Mutational analysis of an antibody Fv against a Pseudomonadota tail protein

The target is a tail protein from Pseudomonadota, possibly a single domain of it, with the sequence: MNNDTQNSAIIELDEPIKRGDNFITSLTVRKPKAGALRGISLIELANLNVSALQIVLPRITEPTLTAHDIANMDPADLLAVGAEVAGFLASKADRLSVSPAK

The starting antibody Fv has the sequence: VH: EVQLVESGPGLVQPSQSLSITCTVSGFSLSRYAVHWVRQSPGKGLEWLGVIRTFGYTNYNAAFISRLSITKDNSKSQVFFKMNSLQPNDTAVYYCDRPSRRPGKEPYWGQGTLVTVSA VL: DVLMTQSPLSLPVSLGDQASISCRSSQTVLQLNGVTFLEWYLQKPGQSPKLLIYKASNRFYGVPDRFSGSGSGTDFTLKISRVEAEDLGVYYCFQANVFFYTFGGGTKLEIK

Predicted starting complex, target first:
């Protein structure tokens, strides 16, 4: 069993997101499939551009985040969520394209 | 209580590999990334790399050719391996868990001294 | 990678002096929703680094108000308005990016 690879991550939020009478206190972030990346720049995603995150995160989060949630999200929580997505994509690119030798 | 404890060899001969195990408690590796940092008299603090919750890694470019970080979530262990050590790799090596919140200190291990003999 | 360059590397002072430490990054430090991910640490001999400033300008709990951080983009400054003996040690700036964390090279604050 490979415990070092998983299809989703659970991120606990420091600042819960209000949804009606309830609060979102944690998010499940799934590995993005090719369709989830449509319409975004990988460079902008790697830099955690809020517009790129507002496109990608609604496609891969449970509960589903809205563009409004992302624009008003606690910055540390947004970094934690965004880093998992951007870092996952960078790791995938490394596997497909380049030996680490220098 | 969150704790990280490094276990390493102490002394390494030139050109050999270094292996350090970081054992964590009080949190799950499926929810938190773990970072590696070293400190030497000549270079101060150097960030070496990270293993994230998904299991992917990012490395400092200066170390990428000889560094490998892996983990076992079920054992709460992170494994650090660095090849081709030389005397200037003598340092205290730490694993840490950064705070997810700006303004909170990260949790540092106590560090393990690794000496590469001349 | 993001490089963090501190100056000076050594800063000799007399007690009571003002001290100023510069940190320059090779790229704009990450900013999300108005927050800049730039921190300052003090490491005293025999101790682990301790957080002084986060979000470029916010003092951590228990840090005296003689410490202040400022700056944005690529240029950041830590000031100590009146240096006390307990302030001596090595100061590090630190940035967090999605892929890379970077410490500055350190500035040793020491008595003349």
């Amino acid at each position: 069993m490979n415990n070092d690879t998983q299809n989703s991550a659970i991120i606990e939020l420091d600042e819960p997101i209000k949804r009606g009478d309830n609060f979102i206190t944690s998010l499940t972030v799934r590995k993005p499939k090719a369709g989830a990346l449509r319409g975004i720049s990988l460079i902008e995603l790697a830099n955690l551009n809020v517009s790129a995150l507002q496109i990608v995160l609604p496609r891969i989060t449970e509960p589903t985040l809205t563009a409004h949630d992302i624009a008003n999200m606690d910055p540390a929580d947004l970094l934690a969520v965004g880093a998992e997505v951007a870092g996952f994509l960078a790791s995938k690119a490394d596997r497909l394209s380049v030996s680490p030798a220098k | 209580e969150v704790q990280l404890v490094e276990s390493g060899p102490g002394l390494v001969q030139p050109s050999q590999s270094l292996s350090i195990t970081c054992t964590v408690s009080g949190f799950s590796l499926s929810r938190y990334a773990v970072h590696w940092v070293r400190q030497s008299p000549g270079k101060g603090l150097e960030w070496l790399g990270v293993i994230r919750t998904f299991g992917y890694t990012n490395y400092n470019a200066a170390f990428i050719s000889r560094l490998s970080i892996t983990k076992d979530n079920s054992k709460s262990q992170v494994f650090f391996k660095m090849n081709s050590l030389q005397p200037n790799d003598t340092a205290v090596y730490y694993c840490d868990r950064p705070s997810r919140r700006p303004g909170k200190e990260p949790y540092w291990g106590q560090g393990t001294l690794v000496t590469v003999s001349a | 990678d993001v490089l963090m360059t501190q100056s000076p590397l050594s800063l000799p002072v007399s007690l009571g002096d003002q001290a100023s430490i510069s940190c320059r990054s090779s790229q704009t430090v990450l900013q999300l929703n108005g927050v800049t991910f730039l921190e300052w640490y003090l490491q005293k001999p025999g101790q682990s680094p301790k957080l002084l400033i986060y979000k470029a300008s916010n003092r951590f709990y228990g840090v005296p108000d003689r410490f202040s951080g400022s700056g944005s983009g690529t240029d950041f400054t830590l000031k100590i308005s009146r240096v006390e003996a307990e302030d001596l040690g090595v100061y590090y700036c630190f940035q967090a990016n999605v892929f890379f964390y970077t410490f500055g090279g350190g500035t040793k604050l020491e008595i003349k």

In the starting model, the heavy chain meets the target's N-terminal segment and the region from E84 to S91, while the light chain covers a hydrophobic patch around L48, P75 and L79. Heavy- and light-chain residues carry the prefixes H: and L:, target residues have none, and numbering is sequential along each chain. Every structure and binding effect described here is a computational prediction, not a measurement. Each variant is made from, and compared with, the best sequence so far, called the working design.

The first variant carries L:N33W in CDR-L1, where the asparagine grazes V50, I70, A71, M73, P75 and L78. It shows essentially unchanged predicted binding and is set aside. Tryptophan packs against V50, I70, A71 and L78, but the pose shifts and H:D72 loses its hydrogen bond to N3, which may offset the added packing.

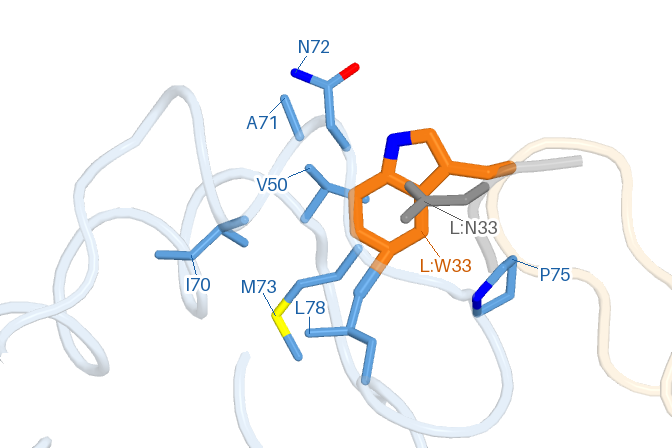
L:N33W is shown near V50, I70, A71 and L78, with the old side chain gray, the new one orange and target residues blue. Throughout, dashed lines are the polar contacts of just the one model drawn; the description keeps to bonds found in a majority of the models.

H:R101K changes a CDR-H3 arginine that rests against D14. The sequence containing it is predicted to bind with about the same tightness and is not adopted. Lysine keeps the D14 contact and forms a salt bridge with D77, suggesting that either positive side chain suits this acidic spot.

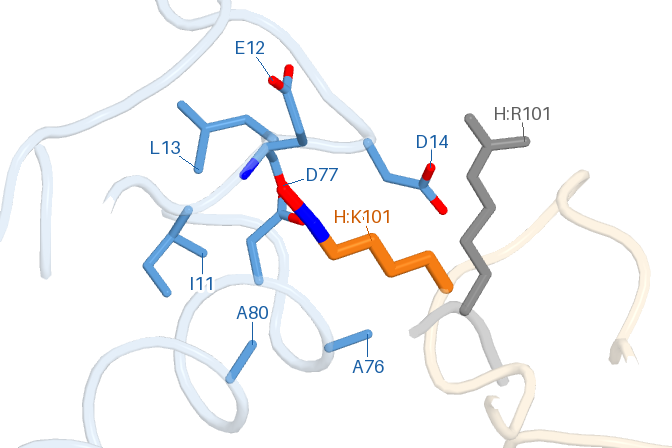
H:R101K is shown beside E12, D14 and D77.

H:F54R replaces a CDR-H2 ring lying against Q6, S8, A9 and E84, and L:V35I enlarges a CDR-L1 residue touching P75. Compared with the working design, the pair produces looser predicted binding. The model cannot place this variant reliably, so its contacts are unknown and neither mutation can be singled out.

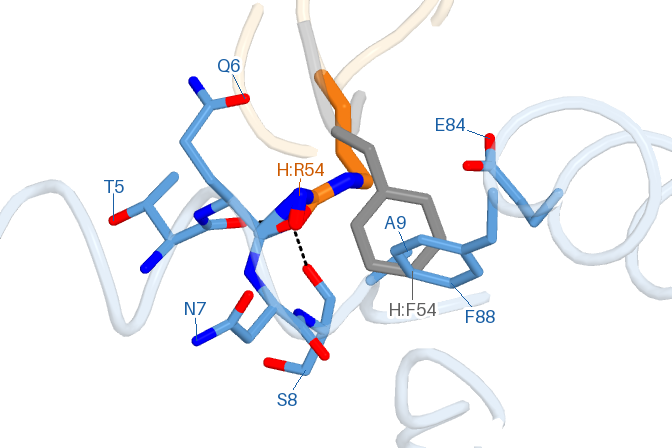
H:F54R is shown near Q6, S8, A9 and E84.

H:R101K, at the D14 contact, is next combined with L:V98G, which removes a CDR-L3 side chain packed against L48. One would expect this variant to bind more tightly, and it becomes the working design. H:K101 stays on D14, while the glycine only brushes L48, L79 and A83. The pose shifts, bringing H:R52 onto A83 and H:F54 onto V29 and R30. Because H:R101K alone is neutral, the gain probably depends on L:V98G, which may give the Fv room to settle differently.

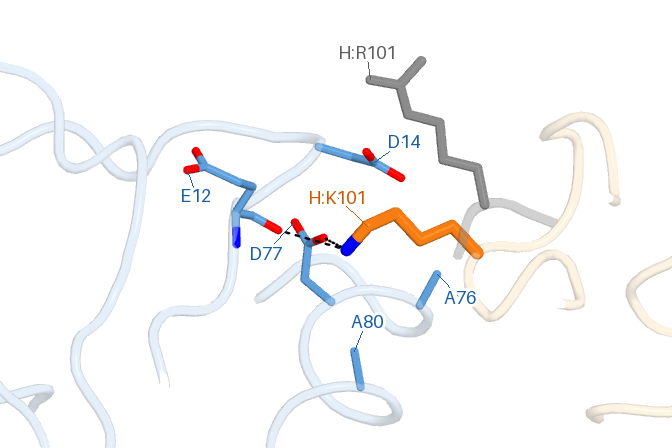
H:R101K is shown with D14, A76 and D77.

H:F54R is now paired with L:F37L. The heavy-chain ring contacts Q6, S8, A9, V29, R30, K31 and E84, and the CDR-L1 ring covers P75, A76 and L79. After these mutations, the binder is predicted to hold the target far more loosely. No dependable pose emerges, although removing two aromatic contacts at once is a plausible cause.

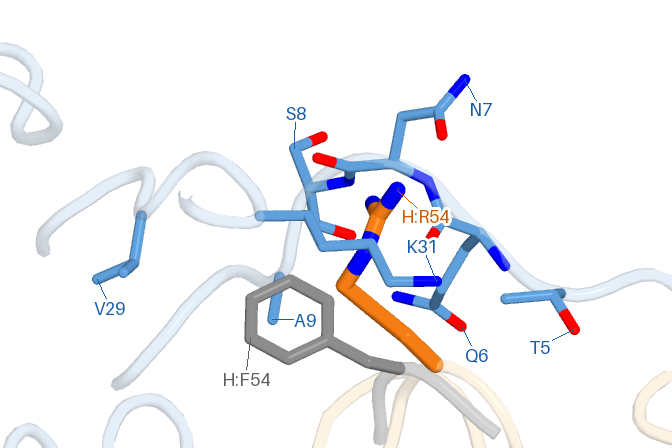
H:F54R is shown near Q6, A9, V29 and K31, with the variant laid onto the earlier design's pose.

L:F37N alone replaces the ring over P75, A76 and L79. This variant shows much poorer predicted binding. Its placement is uncertain, but a small polar amide is probably a poor substitute for phenylalanine on this nonpolar surface.

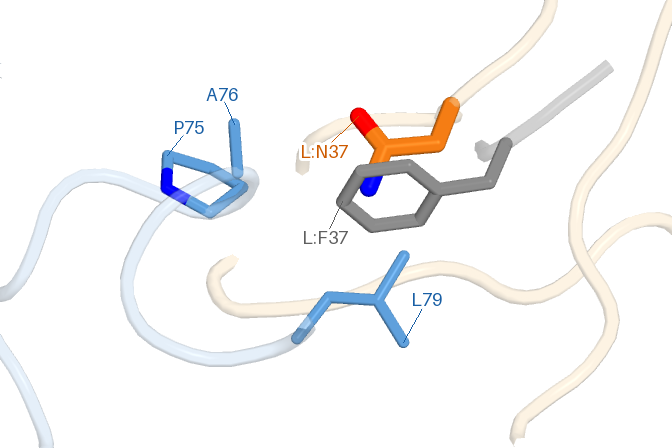
L:F37N is shown facing P75, A76 and L79.

H:N58A removes a CDR-H2 amide that hydrogen-bonds to the backbone of G87. The resulting sequence binds with roughly unchanged tightness in the model and is not kept. Alanine makes no stable target contact, and H:I64 loses touch with D94, so both interactions appear dispensable in this design.

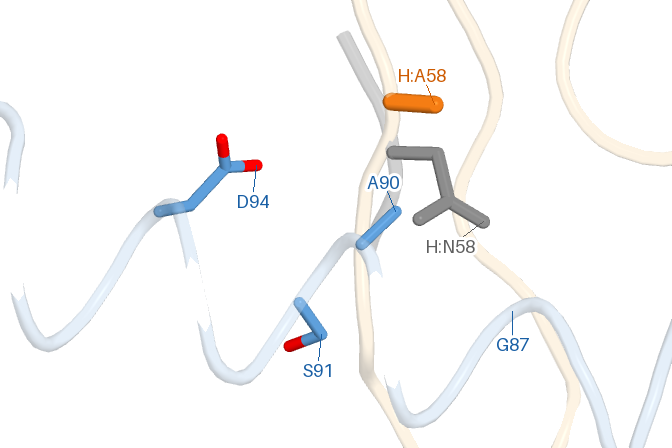
H:N58A is shown near G87, A90, S91 and D94.

H:S30T alters a CDR-H1 residue whose backbone hydrogen-bonds to Q6, while H:F54R again replaces the ring between the N-terminal segment, V29 to K31, and E84. Together they produce far looser computed binding than the working design. The pose is unresolved. H:F54R is common to three unfavorable variants, which implicates it, though it is not tested alone.

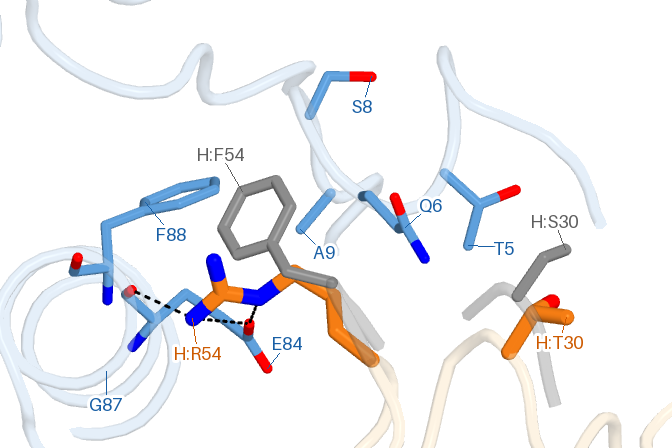
H:F54R and H:S30T are shown near Q6, S8, A9 and E84.

H:Y56W enlarges a CDR-H2 aromatic residue that touches K31 and F88. One would expect this variant to bind the target more tightly, and the mutation is carried forward. Tryptophan retains both contacts and reaches P32 and G87, while H:R52 gains a salt bridge with E84. The broader indole probably covers this junction of loop and helix more fully.

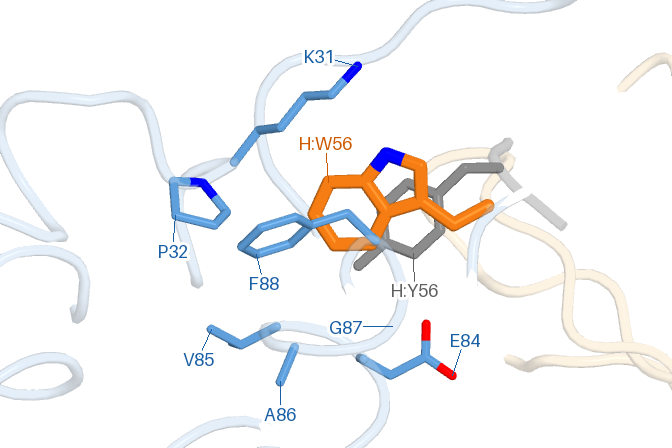
H:Y56W is shown against K31, P32, G87 and F88.

L:F37P puts proline in place of the ring on P75, A76 and L79. After this mutation, the modelled hold on the target is far looser. Proline makes no lasting contact, and a new salt bridge from H:K101 to E12 does not compensate. As with asparagine, lost hydrophobic cover is the likely cause, and proline may also strain the backbone.

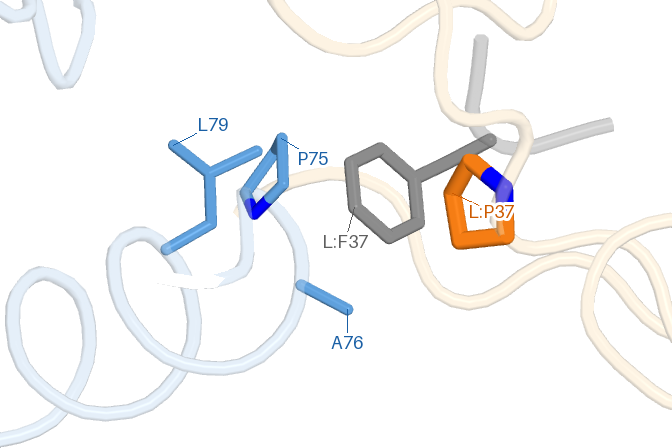
L:F37P is shown beside P75, A76 and L79.

H:W56N removes the indole from K31, P32, G87 and F88, and H:R100M replaces a CDR-H3 arginine hydrogen-bonded to the E12 backbone. The variant shows much poorer computed binding. Asparagine touches F88 and bonds to the G87 backbone but no longer reaches K31 or P32. Methionine lies against L79, and the salt bridge between H:R52 and E84 disappears. Either the smaller surface at H:56 or the lost charge at H:100 could be responsible.

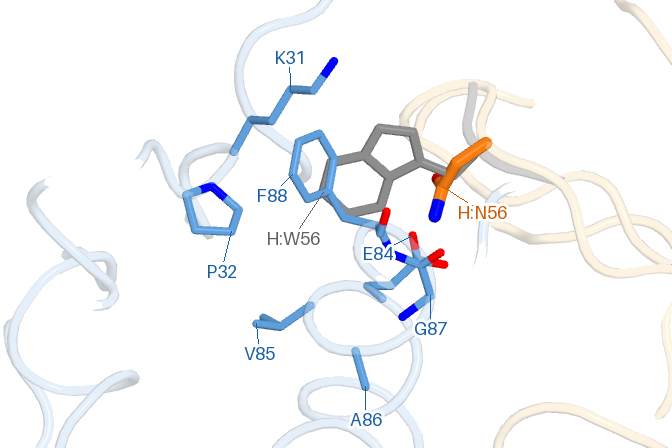
H:W56N is shown near K31, P32, G87 and F88.

H:N58G and L:N33S replace two asparagines that hydrogen-bond to the target backbone, the first at G87 and A90 and the second at I70, A71 and M73. L:N33 also touches P75. The sequence containing both mutations is predicted to bind more loosely. Of these contacts only the one with P75 survives, and in the shifted pose L:F99 leaves G87 and L:F100 leaves A90. Earlier single replacements at both positions are neutral, so the cost may reflect the combined loss or the particular residues introduced.

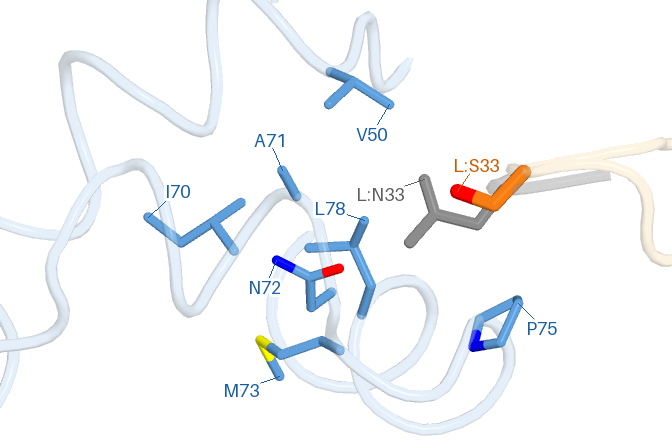
L:N33S is shown near I70, A71, M73 and P75.

H:R31T shortens a CDR-H1 side chain that lies against I10. It produces predicted binding about equivalent to that of the working design, which is retained. Threonine scarcely reaches I10, but H:T53 gains a contact with A9 that may balance the loss.

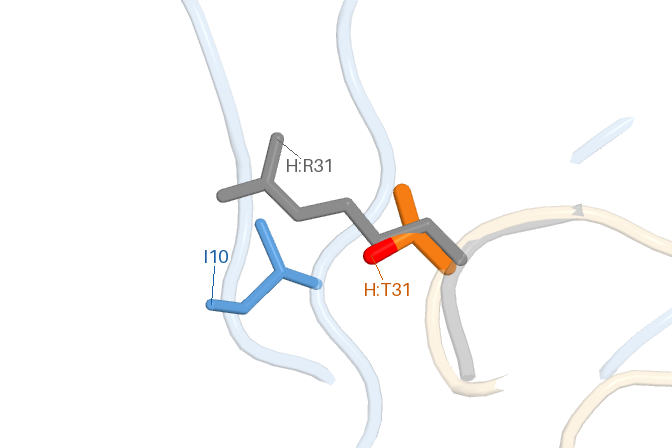
H:R31T is shown next to I10.

H:Y59D replaces a CDR-H2 tyrosine resting on R95, and L:V35G removes the valine touching P75. One would expect this variant to bind more tightly, and both mutations enter the working design. Aspartate only skims K92 and R95, glycine hardly meets P75, and the backbone of framework residue H:L67 gains a hydrogen bond to K92. A negative charge near two basic residues may help, but the contributions of the two mutations cannot be separated.

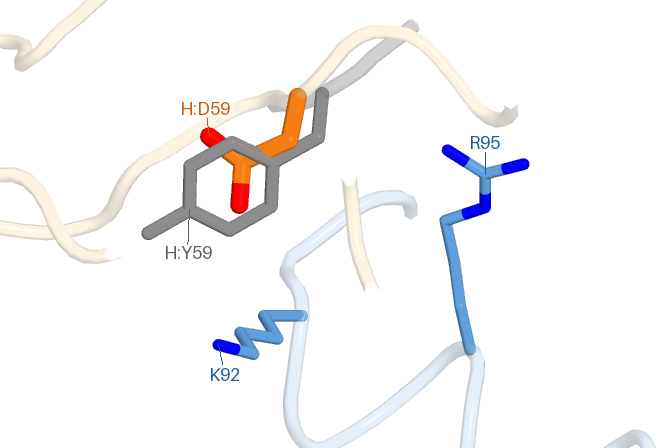
H:Y59D is shown near K92 and R95.

H:F54G strips the ring from Q6, S8, A9, R30, K31 and E84, while H:D59Y restores tyrosine at the edge of K92 and R95. After both mutations, the binder is expected to hold on far more loosely. Glycine makes a backbone-to-backbone hydrogen bond with Q6, and tyrosine finds no stable partner. As the pose shifts, H:R52, H:T53 and H:W56 lose packing against A83, E84 and K31, respectively. The ring may therefore seat the whole loop, though the reversion could also contribute.

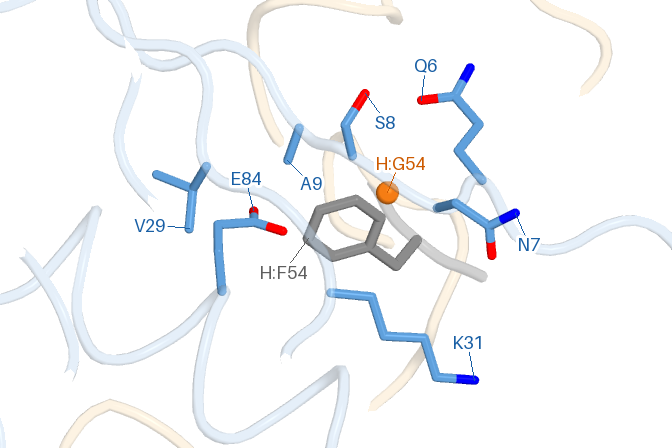
H:F54G is shown near Q6, S8, A9, K31 and E84.

H:G55S changes a CDR-H2 glycine with no persistent target contact, and H:D59Y again removes the aspartate near K92 and R95. This variant shows far poorer predicted binding. Neither new residue engages the target, yet the hydrogen bonds from H:N58 to A90 and from H:L67 to K92 are lost. Direct contacts do not explain so large an effect, which may involve loop shape or the lost charge.

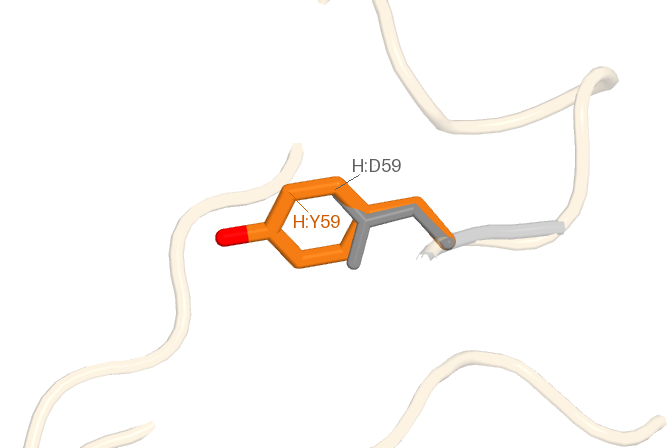
H:D59Y is shown with the old binder laid onto the new pose and no target residue close enough to draw.

H:F54G and H:G55S are then combined, replacing the ring between the N-terminal segment, K31 and E84, along with its noncontacting neighbor. The sequence containing them is computed to bind much more loosely. H:G54 only grazes A9 and E84, and serine stays clear of the target. The pose moves, CDR-H1 picks up contacts with E12 and S26, and H:W56 comes off K31 and F88. Since H:D59 is retained, the loss points to the packing or shape of the loop tip.

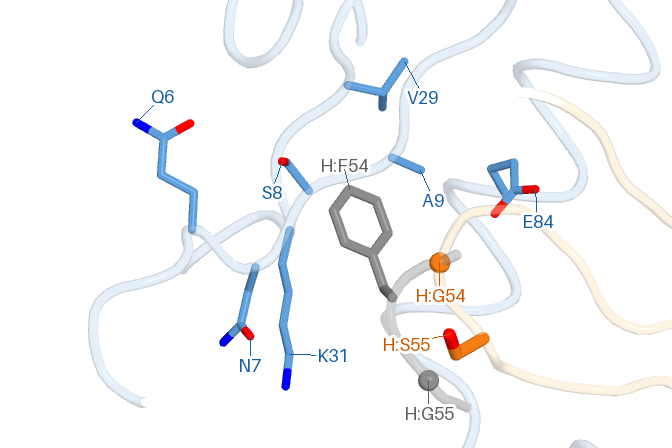
H:F54G and H:G55S are shown near Q6, A9, K31 and E84.

H:R52Q neutralizes a CDR-H2 arginine lying on A83 and E84, and L:F37W enlarges the ring on P75, A76 and L79. Compared with the working design, the pair produces far looser predicted binding. Glutamine touches only E84, while tryptophan keeps the same partners. H:N58 loses its bonds to G87 and A90, and L:F99 leaves L48. The missing charge beside E84 and the extra light-chain bulk are both plausible causes.

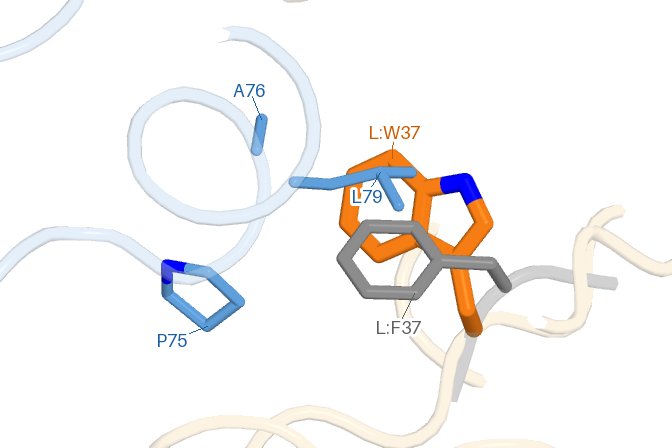
L:F37W is shown against P75, A76 and L79.

The best design overall carries H:Y56W, H:Y59D, H:R101K, L:V35G and L:V98G. It is predicted to bind far better than the starting Fv, with moderate confidence in the modelled interface. Its sequence is: VH: EVQLVESGPGLVQPSQSLSITCTVSGFSLSRYAVHWVRQSPGKGLEWLGVIRTFGWTNDNAAFISRLSITKDNSKSQVFFKMNSLQPNDTAVYYCDRPSRKPGKEPYWGQGTLVTVSA VL: DVLMTQSPLSLPVSLGDQASISCRSSQTVLQLNGGTFLEWYLQKPGQSPKLLIYKASNRFYGVPDRFSGSGSGTDFTLKISRVEAEDLGVYYCFQANGFFYTFGGGTKLEIK

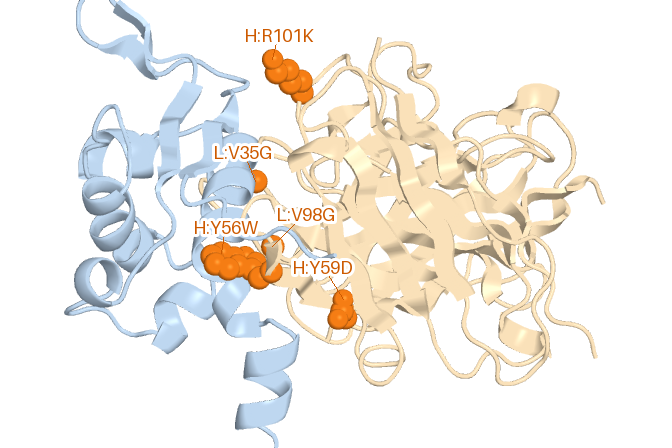
The final complex is shown with the target pale blue, the binder pale orange and side chains that differ from the start as orange spheres.

The predictions favor a binder with aromatic anchors on both chains: phenylalanine at H:54 between the N-terminal segment, K31 and E84, tryptophan at H:56 against K31, G87 and F88, and phenylalanine at L:37 over P75, A76 and L79. Single mutations support the last two, whereas the evidence for H:F54 comes from pairs. L:L32 and L:F99 extend the hydrophobic cover but are untested. Around these anchors, basic residues at H:52, H:100 and H:101 face the acidic E84, D77 and D14, and asparagines at H:58 and L:33 bond to the target backbone.

The models also favor glycine at L:98 alongside H:K101, and aspartate at H:59 together with glycine at L:35, so more direct contact is not always preferred. They disfavor small or polar replacements for L:F37, every tested combination that removes H:F54 or H:G55, and shortening both asparagines at once. Pairs that neutralize H:R52 or H:R100 also fare poorly, so those charges are more safely kept.